Recognition of a VapC family toxin by a nanobody

The target is a VapC family toxin from a type II toxin-antitoxin system of Microbacterium: MILYVDASAVVPLVFDEPTSTRCRHLWDSASAFVSARATYVEVAAAIASAVRASRIDQTEADEARVLLDILWSDVSVVELDELLMLSAADCAREFRLRGYDAVHCASAISAAGVDAVSASGDRALLRAWLEVGLTVADVAE

The starting binder is a nanobody of 113 residues: QVQLQESGGGLVQPGGSLRLSCAASGTIFRSSVVGWYRQAPGKERELVASILGSGRTFYAESVEGRFTISRDNVKNTLYLQMNSLKPEDTAMYYCRDFWDSSWGQGTQVTVSS

In silico complex, binder last:
């Protein structure tokens, strides 16, 4: 299967979260990976936020950044060009999504094809994906 | 938990070659992110090379072009071919499954004239 991931499906791969076992299983069962260009910085920001919250120390954060770069090298990236951003604006209106969720909605639709699964822990994004006919995986359940 | 056993280290002259092996037990090795780290005395462990389930590889800049990571999915074995070895490659070498936080004993590589 081809797996689309948003930041909530990648963060548990790079440091331990309650959803880590499920996210690792999804990753291991996929043959190809897709995400939006913005996901990289979203995950980097989540690592930095986890340090500030004392959930991980700086050594763990440094390891998480190494792992992010390794995993990212295998990701096919949807670029945030003008056409995608116009589609994201339509998603934001139609499904009442915040900006980042709207980008992921449009990005997953852009990458949609036979044998694709879109993974997230965000309920609003999962609902929007279901409404447009995508196959989804809820990493929170 | 994946159990990893490193081998193939030794003493070699500058410019020489070694091939490290890592035997894995467990069920997820084919799909897991795996790689080689090294640690010289008094230094932090550093990533040397990794290989993903897709076959894509990643190398530290200091070893790119000289080292080659590979895996044999039938034997469930990870390899590191090290060519054009330099004294600065002297270290204890460890293999790792990135989903597993434990470390093995490693295999010593010593490059000296």
């Amino acid at each position: 299967m081809i797996l689309y991931v948003d930041a909530s499906a990648v963060v548990p791969l790079v440091f331990d979260e309650p959803t880590s076992t499920r996210c690792r299983h999804l990753w291991d069962s996929a043959s190809a990976f897709v995400s939006a260009r913005a996901t990289y910085v979203e995950v980097a920001a989540a690592i930095a936020s986890a340090v500030r919250a004392s959930r991980i120390d700086q050594t763990e954060a440094d390891e998480a950044r190494v792992l992010l770069d390794i995993l990212w090298s295998d990701v096919s990236v949807v670029e945030l060009d003008e056409l995608l951003m116009l589609s994201a604006a339509d998603c934001a209106r139609e499904f009442r999504l915040r900006g980042y969720d709207a980008v992921h909605c449009a990005s997953a639709i852009s990458a949609a094809g036979v044998d694709a699964v879109s993974a997230s822990g965000d309920r609003a994004l999962l609902r929007a994906w279901l409404e447009v006919g995508l196959t989804v995986a809820d990493v929170a359940e | 938990q994946v159990q990893l056993q490193e081998s193939g280290g030794g003493l070699v002259q500058p410019g020489g070659s070694l091939r490290l092996s890592c035997a894995a037990s467990g069920t997820i090795f084919r799909s897991s992110v795996v790689g080689w780290y090294r640690q010289a005395p008094g230094k932090e462990r550093e990533l040397v090379a990794s290989i993903l389930g897709s076959g894509r590889t990643f190398y530290a800049e200091s070893v790119e072009g000289r080292f080659t990571i590979s895996r044999d999915n039938v034997k469930n074995t990870l390899y590191l071919q090290m060519n054009s070895l330099k004294p600065e490659d002297t270290a204890m070498y460890y293999c790792r499954d990135f989903w597993d936080s434990s470390w093995g004993q490693g295999t010593q590589v010593t490059v000296s004239s």

The site is a helical surface of the target where nonpolar and charged residues lie close together. From the binder's CDR3 loop, Trp99 rests against target Leu13, Arg24, Trp27, Asp28 and Leu71 and hydrogen bonds to Asp28, while Phe98 covers target Leu67 and Ile70. From CDR2, Leu52 and Phe58 also meet target Ile70, and Ser54 and Arg56 engage target Asp74.

All structures and binding effects described here are computed, not measured. Numbering is sequential along each chain and follows no antibody scheme. Each mutant is made from the baseline, the best binder so far, and its changes are kept only if it becomes the new baseline.

The mutant with threonine in place of Arg56, tryptophan in place of Phe98 and asparagine in place of Trp99 is predicted to bind far less well than the baseline. It has no reliably modelled pose, so only the old contacts offer clues. Asparagine cannot cover the surface that the indole of Trp99 does, and threonine cannot form a salt bridge to target Asp74, but the cost cannot be assigned to any one change.

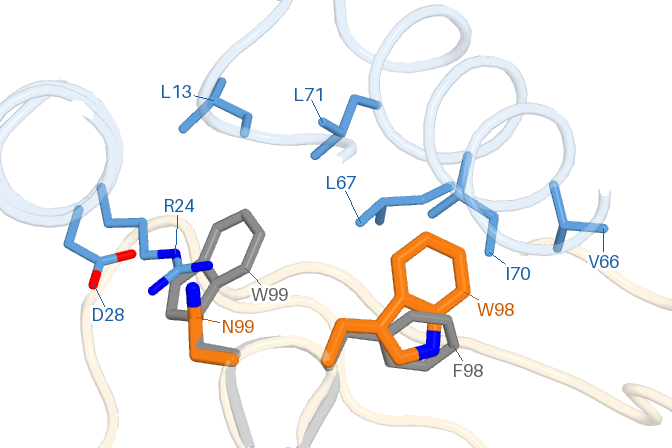
Asparagine in place of Trp99 and tryptophan in place of Phe98 are laid onto the baseline pose, with old side chains gray, new ones orange and target residues, including Leu13, Asp28 and Ile70, blue. Here and below, any dashes link polar atoms that lie close in one sampled model; the description keeps to bonds found in a majority of the models.

With threonine in place of Ile28, lysine in place of Arg56 and asparagine in place of Phe58, predicted binding goes up sharply. Lys56 still touches target Ser73 but gives up arginine's hydrogen bond to that backbone and its salt bridge to target Asp74. Asn58 trades ring contact with target Ile70 for a hydrogen bond to Ser73, while binder position 28 has no lasting contact before or after. Elsewhere, binder Ser50 reaches target Ile70, and binder Arg96 pairs with target Glu63. The smaller side chains may let the whole face settle more closely. This mutant becomes the baseline.

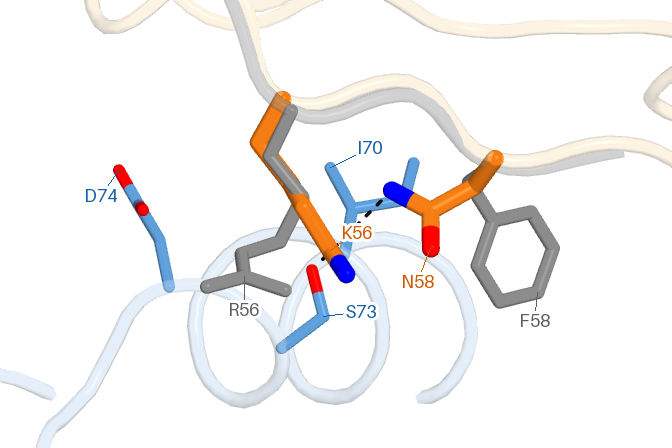
Lysine in place of Arg56 and asparagine in place of Phe58 appear with target Ile70, Ser73 and Asp74.

Putting tyrosine in place of Leu52, lysine in place of Arg96 and leucine in place of Phe98 is likely a large setback. The complex cannot be modelled with confidence. In the baseline, Leu52 and Phe98 both lie against target Ile70, so enlarging one and shrinking the other may spoil the fit there.

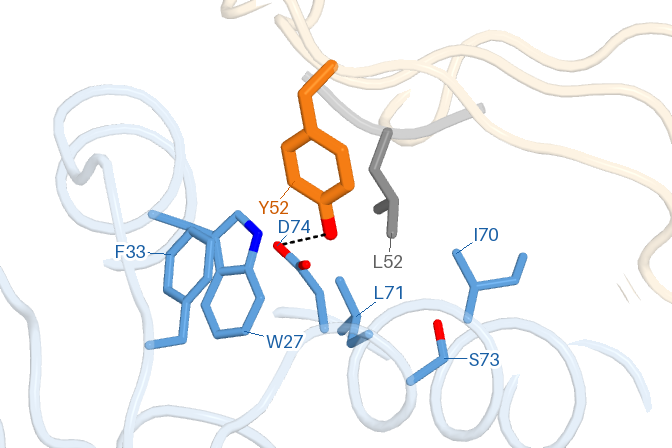
Tyrosine in place of Leu52 appears with target Trp27, Ile70, Leu71 and Asp74.

Given asparagine in place of Ser31, histidine in place of Asn58 and glutamate in place of Trp99, the mutant is expected to fall far short of the baseline. Its placement is uncertain. Glutamate would bring a negative charge to where the indole meets target Leu13, Leu71 and the acidic Asp28, a plausible penalty. The other changes alter residues that touch target Asp28 and Ser73, and may contribute.

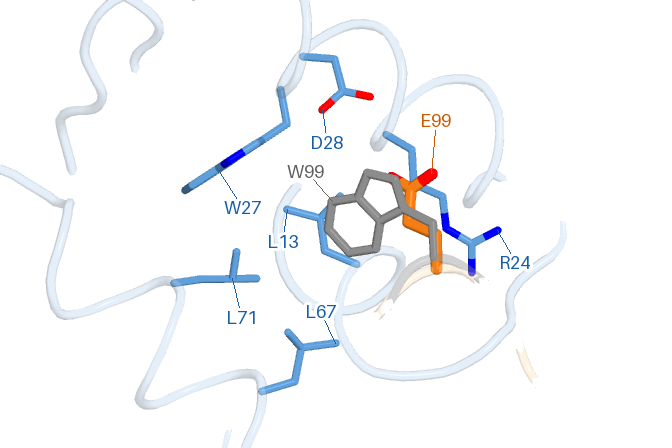
Glutamate in place of Trp99 is laid onto the baseline pose among target Leu13, Arg24, Asp28 and Leu71.

The mutant with asparagine in place of Ser50 and phenylalanine in place of Leu52 greatly underperforms the baseline in computed binding. No dependable pose emerges. Both original residues lie against target Ile70 and both replacements are larger, which suggests crowding.

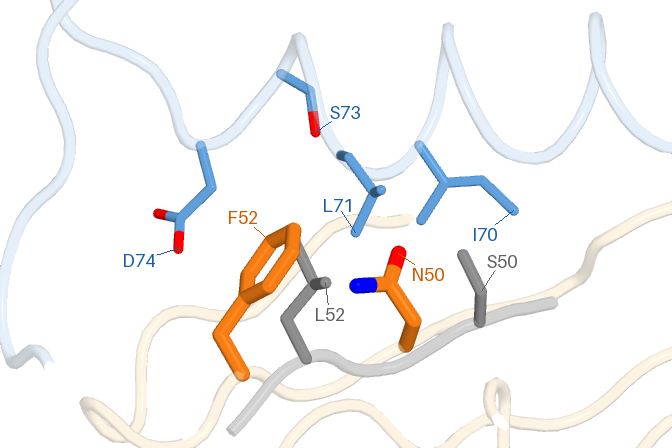
Phenylalanine in place of Leu52 and asparagine in place of Ser50 appear with target Ile70, Leu71, Ser73 and Asp74.

With alanine in place of Ser31, asparagine in place of Ser32 and phenylalanine in place of Leu52, predicted binding drops steeply. The pose is again unresolved. A rigid ring may fit poorly where leucine meets target Ile70 and Asp74, although replacing the serines beside target Asp28 could also matter.

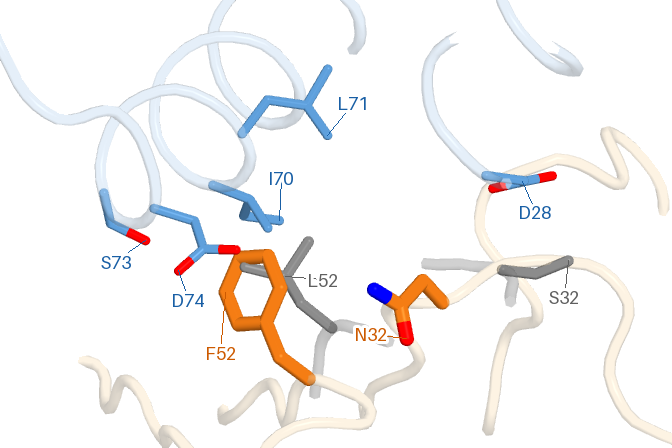
Phenylalanine in place of Leu52 and asparagine in place of Ser32 appear with target Asp28, Ile70 and Asp74.

Arginine in place of Ser50 with lysine in place of Leu52 is likely a major setback. No trustworthy complex results. Positive charges might seem to suit nearby target Asp74, but both positions touch target Ile70, where burying long charged side chains would probably be costly.

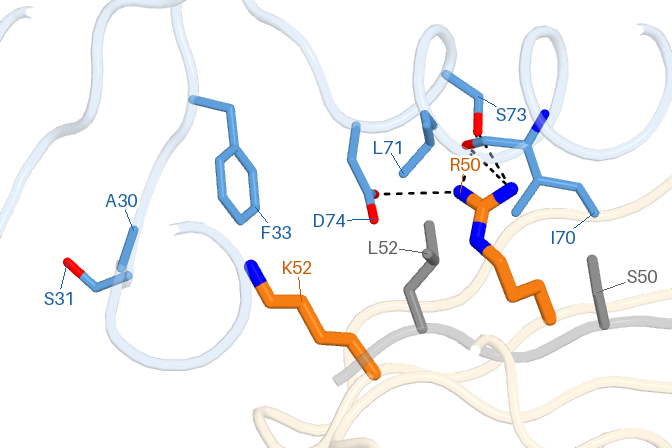
Lysine in place of Leu52 and arginine in place of Ser50 appear with target Phe33, Ile70 and Asp74.

Given phenylalanine in place of Arg96 and tyrosine in place of Phe98, the mutant is expected to roughly equal the baseline. The salt bridge to target Glu63 disappears, and Phe96 finds no regular partner. Tyr98 keeps the ring contact with target Leu67 and Ile70, while binder Trp99 gains packing against target Trp27 and Asp28. The salt bridge thus appears dispensable here, or its loss is offset. The baseline stands.

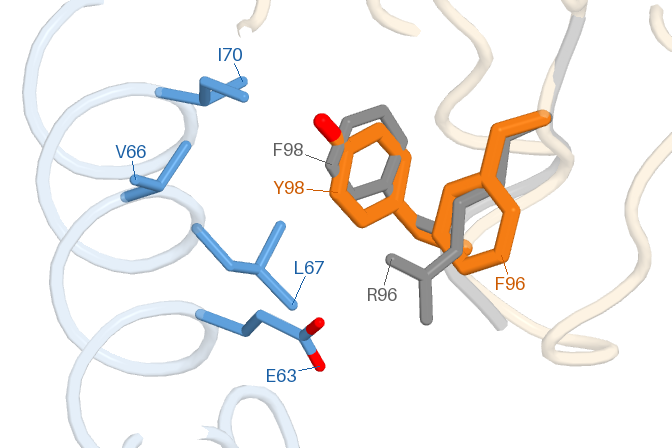
Tyrosine in place of Phe98 and phenylalanine in place of Arg96 appear with target Glu63, Val66, Leu67 and Ile70.

The mutant with histidine in place of Ser54, threonine in place of Asn58 and methionine in place of Trp99 is predicted to trail the baseline by a wide margin. Its contacts cannot be assigned reliably. The original residues hydrogen bond to target Asp74, Ser73 and Asp28, respectively. Methionine is nonpolar but lacks the flat face and NH donor of an indole, which may account for part of the loss.

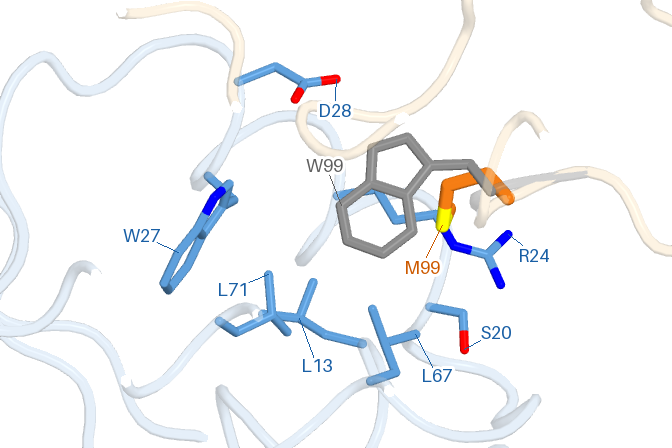
Methionine in place of Trp99 is laid onto the baseline pose among target Leu13, Arg24, Trp27 and Asp28.

With arginine in place of Lys56, phenylalanine in place of Asn58 and tyrosine in place of Asp100, predicted binding goes down. Arg56 regains its bonds to target Ser73 and Asp74, and Phe58 exchanges the hydrogen bond to Ser73 for contact with target Asp69 and Ile70. Binder position 100 stays unengaged, while Trp99 adds contacts with target Arg24 and Trp27. These gains do not explain the decline, and they show that a fuller interface need not be a better one.

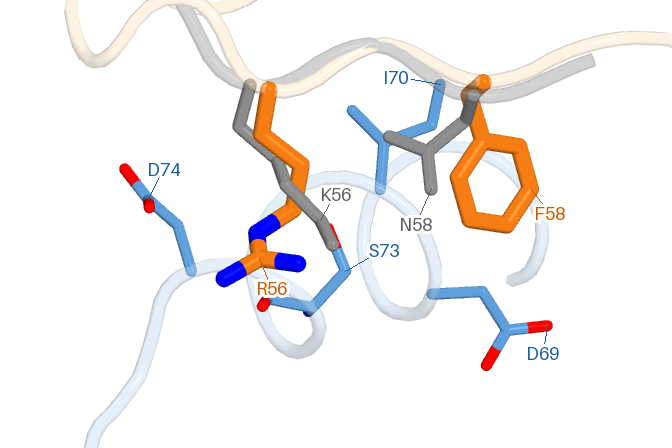
Arginine in place of Lys56 and phenylalanine in place of Asn58 appear with target Asp69, Ile70, Ser73 and Asp74.

Threonine in place of both Ser32 and Ser50 is likely a setback. Whereas Ser32 only grazes target Asp28, Thr32 presses against and hydrogen bonds to target Trp27 and Asp28. Thr50 keeps the contact with target Ile70, but binder Ser31 loses touch with Asp28. The new bonds may not repay the cost of removing water from polar groups, or the added methyl at position 50 may fit poorly.

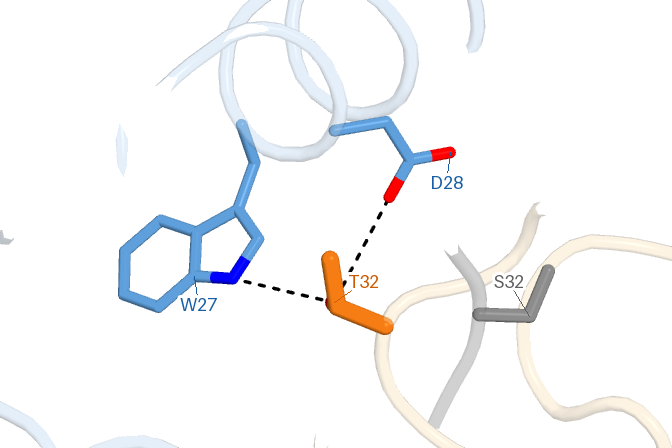
Threonine in place of Ser32 appears with target Trp27 and Asp28.

Given alanine in place of Ser54 and glutamine in place of Arg96, the mutant is expected to bind much more weakly than the baseline. Alanine lacks the hydroxyl that bonds to target Asp74, and neutral glutamine scarcely reaches target Glu63. Binder Ser31 also loses its contact with target Asp28, and Trp99 its hydrogen bond there. Since an earlier mutant tolerates losing Arg96, suspicion falls on the missing hydroxyl, though that change is not tested alone.

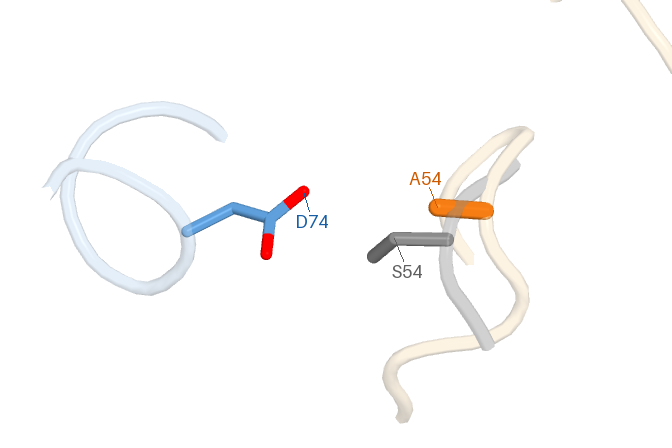
Alanine in place of Ser54 appears with target Asp74.

The mutant with isoleucine in place of Phe29 and asparagine in place of Ser101 outperforms the baseline in predicted binding. Neither position holds a steady contact before or after, so the effect is presumably indirect, perhaps through loop shape. Binder Ser31 now hydrogen bonds to target Asp28, and binder Val33 meets target Leu67. Trp99 moves its hydrogen bond from target Asp28 to the backbone of target Leu13 and leaves target Leu71. Both changes are carried forward in the new baseline.

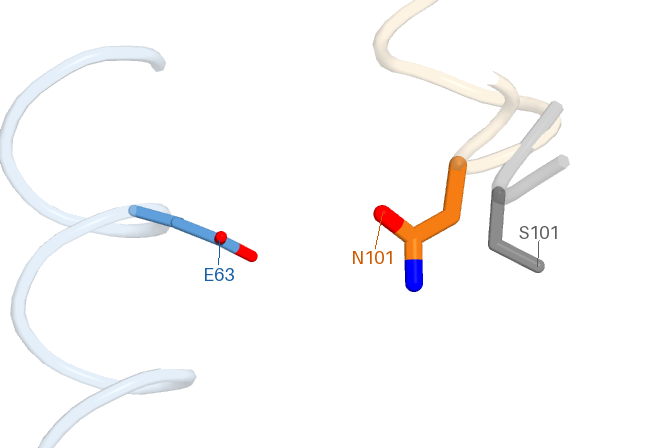
Asparagine in place of Ser101 appears with target Glu63.

With aspartate in place of Leu52 and threonine in place of Arg96, computed binding falls sharply. The mutant finds no convincing pose. A carboxylate at position 52 would probably suit neither the nonpolar Ile70 nor the like-charged Asp74 of the target, and threonine cannot keep the salt bridge to target Glu63.

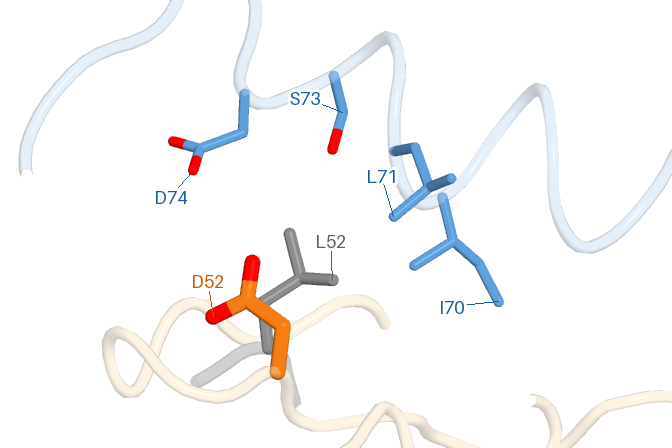
Aspartate in place of Leu52 appears with target Ile70, Leu71, Ser73 and Asp74.

Methionine in place of Val33 with tyrosine in place of Arg96 is likely a severe setback. Met33 touches target Leu71 instead of Leu67, Tyr96 loses hold of target Glu63, and the binder shifts. Its Ser50 and Leu52 leave target Ile70, with Leu52 moving to target Trp27 and Phe33. The longer methionine may help push the binder out of register.

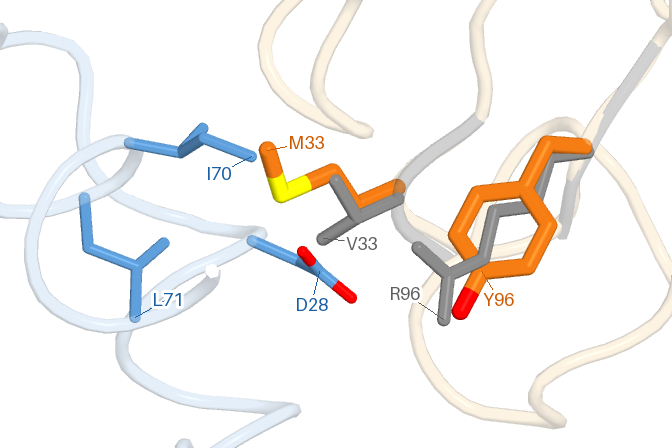
Methionine in place of Val33 and tyrosine in place of Arg96 appear with target Asp28, Ile70 and Leu71, with the baseline laid onto the mutant's pose.

Given phenylalanine in place of Ile29, isoleucine in place of Leu52 and arginine in place of Lys56, the mutant is expected to fall far below the baseline. Ile52 retains contact with target Asp74 but loses target Ile70, suggesting that even the position of a branch matters. Arg56 recovers its bonds to target Ser73 and Asp74 without rescuing the mutant. Phe29 makes no steady contact, but it undoes part of an earlier favorable pair and may share the blame.

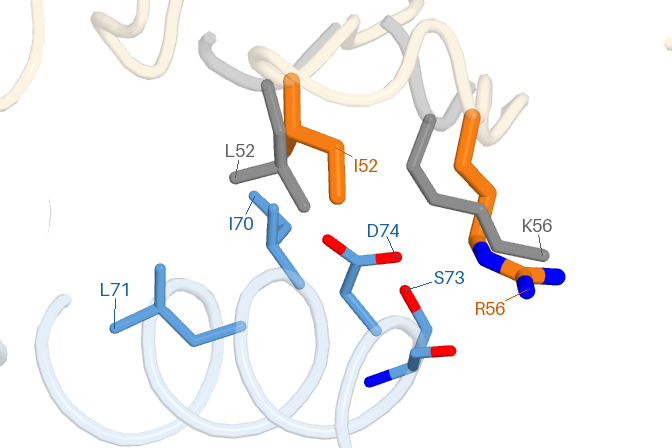
Isoleucine in place of Leu52 and arginine in place of Lys56 appear with target Ile70, Ser73 and Asp74.

The mutant with phenylalanine in place of Leu52 and glycine in place of Arg96 greatly underperforms the baseline in predicted binding. Its pose is undetermined. The ring may again crowd target Ile70, while glycine removes the side chain that meets target Glu63 and could loosen the base of CDR3.

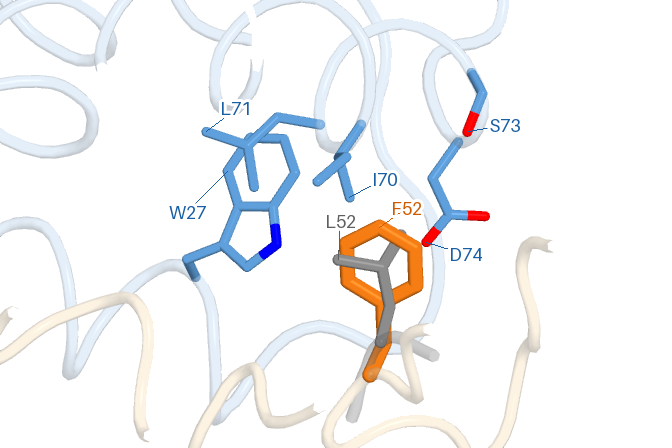
Phenylalanine in place of Leu52 appears with target Trp27, Ile70, Leu71 and Asp74.

The best design overall carries Thr28, Ile29, Lys56, Asn58 and Asn101. Its interface is modelled with confidence, and it is predicted to bind far better than the starting nanobody. Its sequence is: QVQLQESGGGLVQPGGSLRLSCAASGTTIRSSVVGWYRQAPGKERELVASILGSGKTNYAESVEGRFTISRDNVKNTLYLQMNSLKPEDTAMYYCRDFWDNSWGQGTQVTVSS

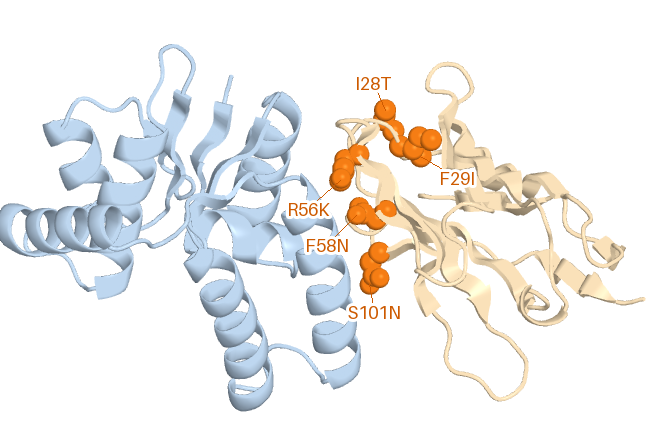
The whole final complex has the target in pale blue, the binder in pale orange and the side chains that differ from the start as orange spheres.

The predictions favor a binder that covers the target's Val66, Leu67 and Ile70 with closely fitted, mostly nonpolar side chains. Binder Val33, Leu47, a small Ser50, Leu52 and an aromatic ring at 98 provide this cover, with tyrosine apparently acceptable at 98. Binder Trp99 supplies a broad ring and a hydrogen bond donor for the patch around target Leu13, Arg24 and Trp27. At the edges, small polar residues are favored: binder Ser31 for target Asp28, Ser54 for target Asp74 and Asn58 for target Ser73. Binder Lys56 with Asn58 fares better than arginine with phenylalanine, while Arg96 complements target Glu63 but seems replaceable in at least one setting.

The predictions disfavor added bulk or charge at binder positions 50 and 52, a longer side chain at 33, and loss of the hydroxyl at 54. Because the changes come in groups, each of these assignments is an inference. The most consistent advice is to keep Leu52 and Trp99, since every mutant that replaces either is predicted to bind far worse.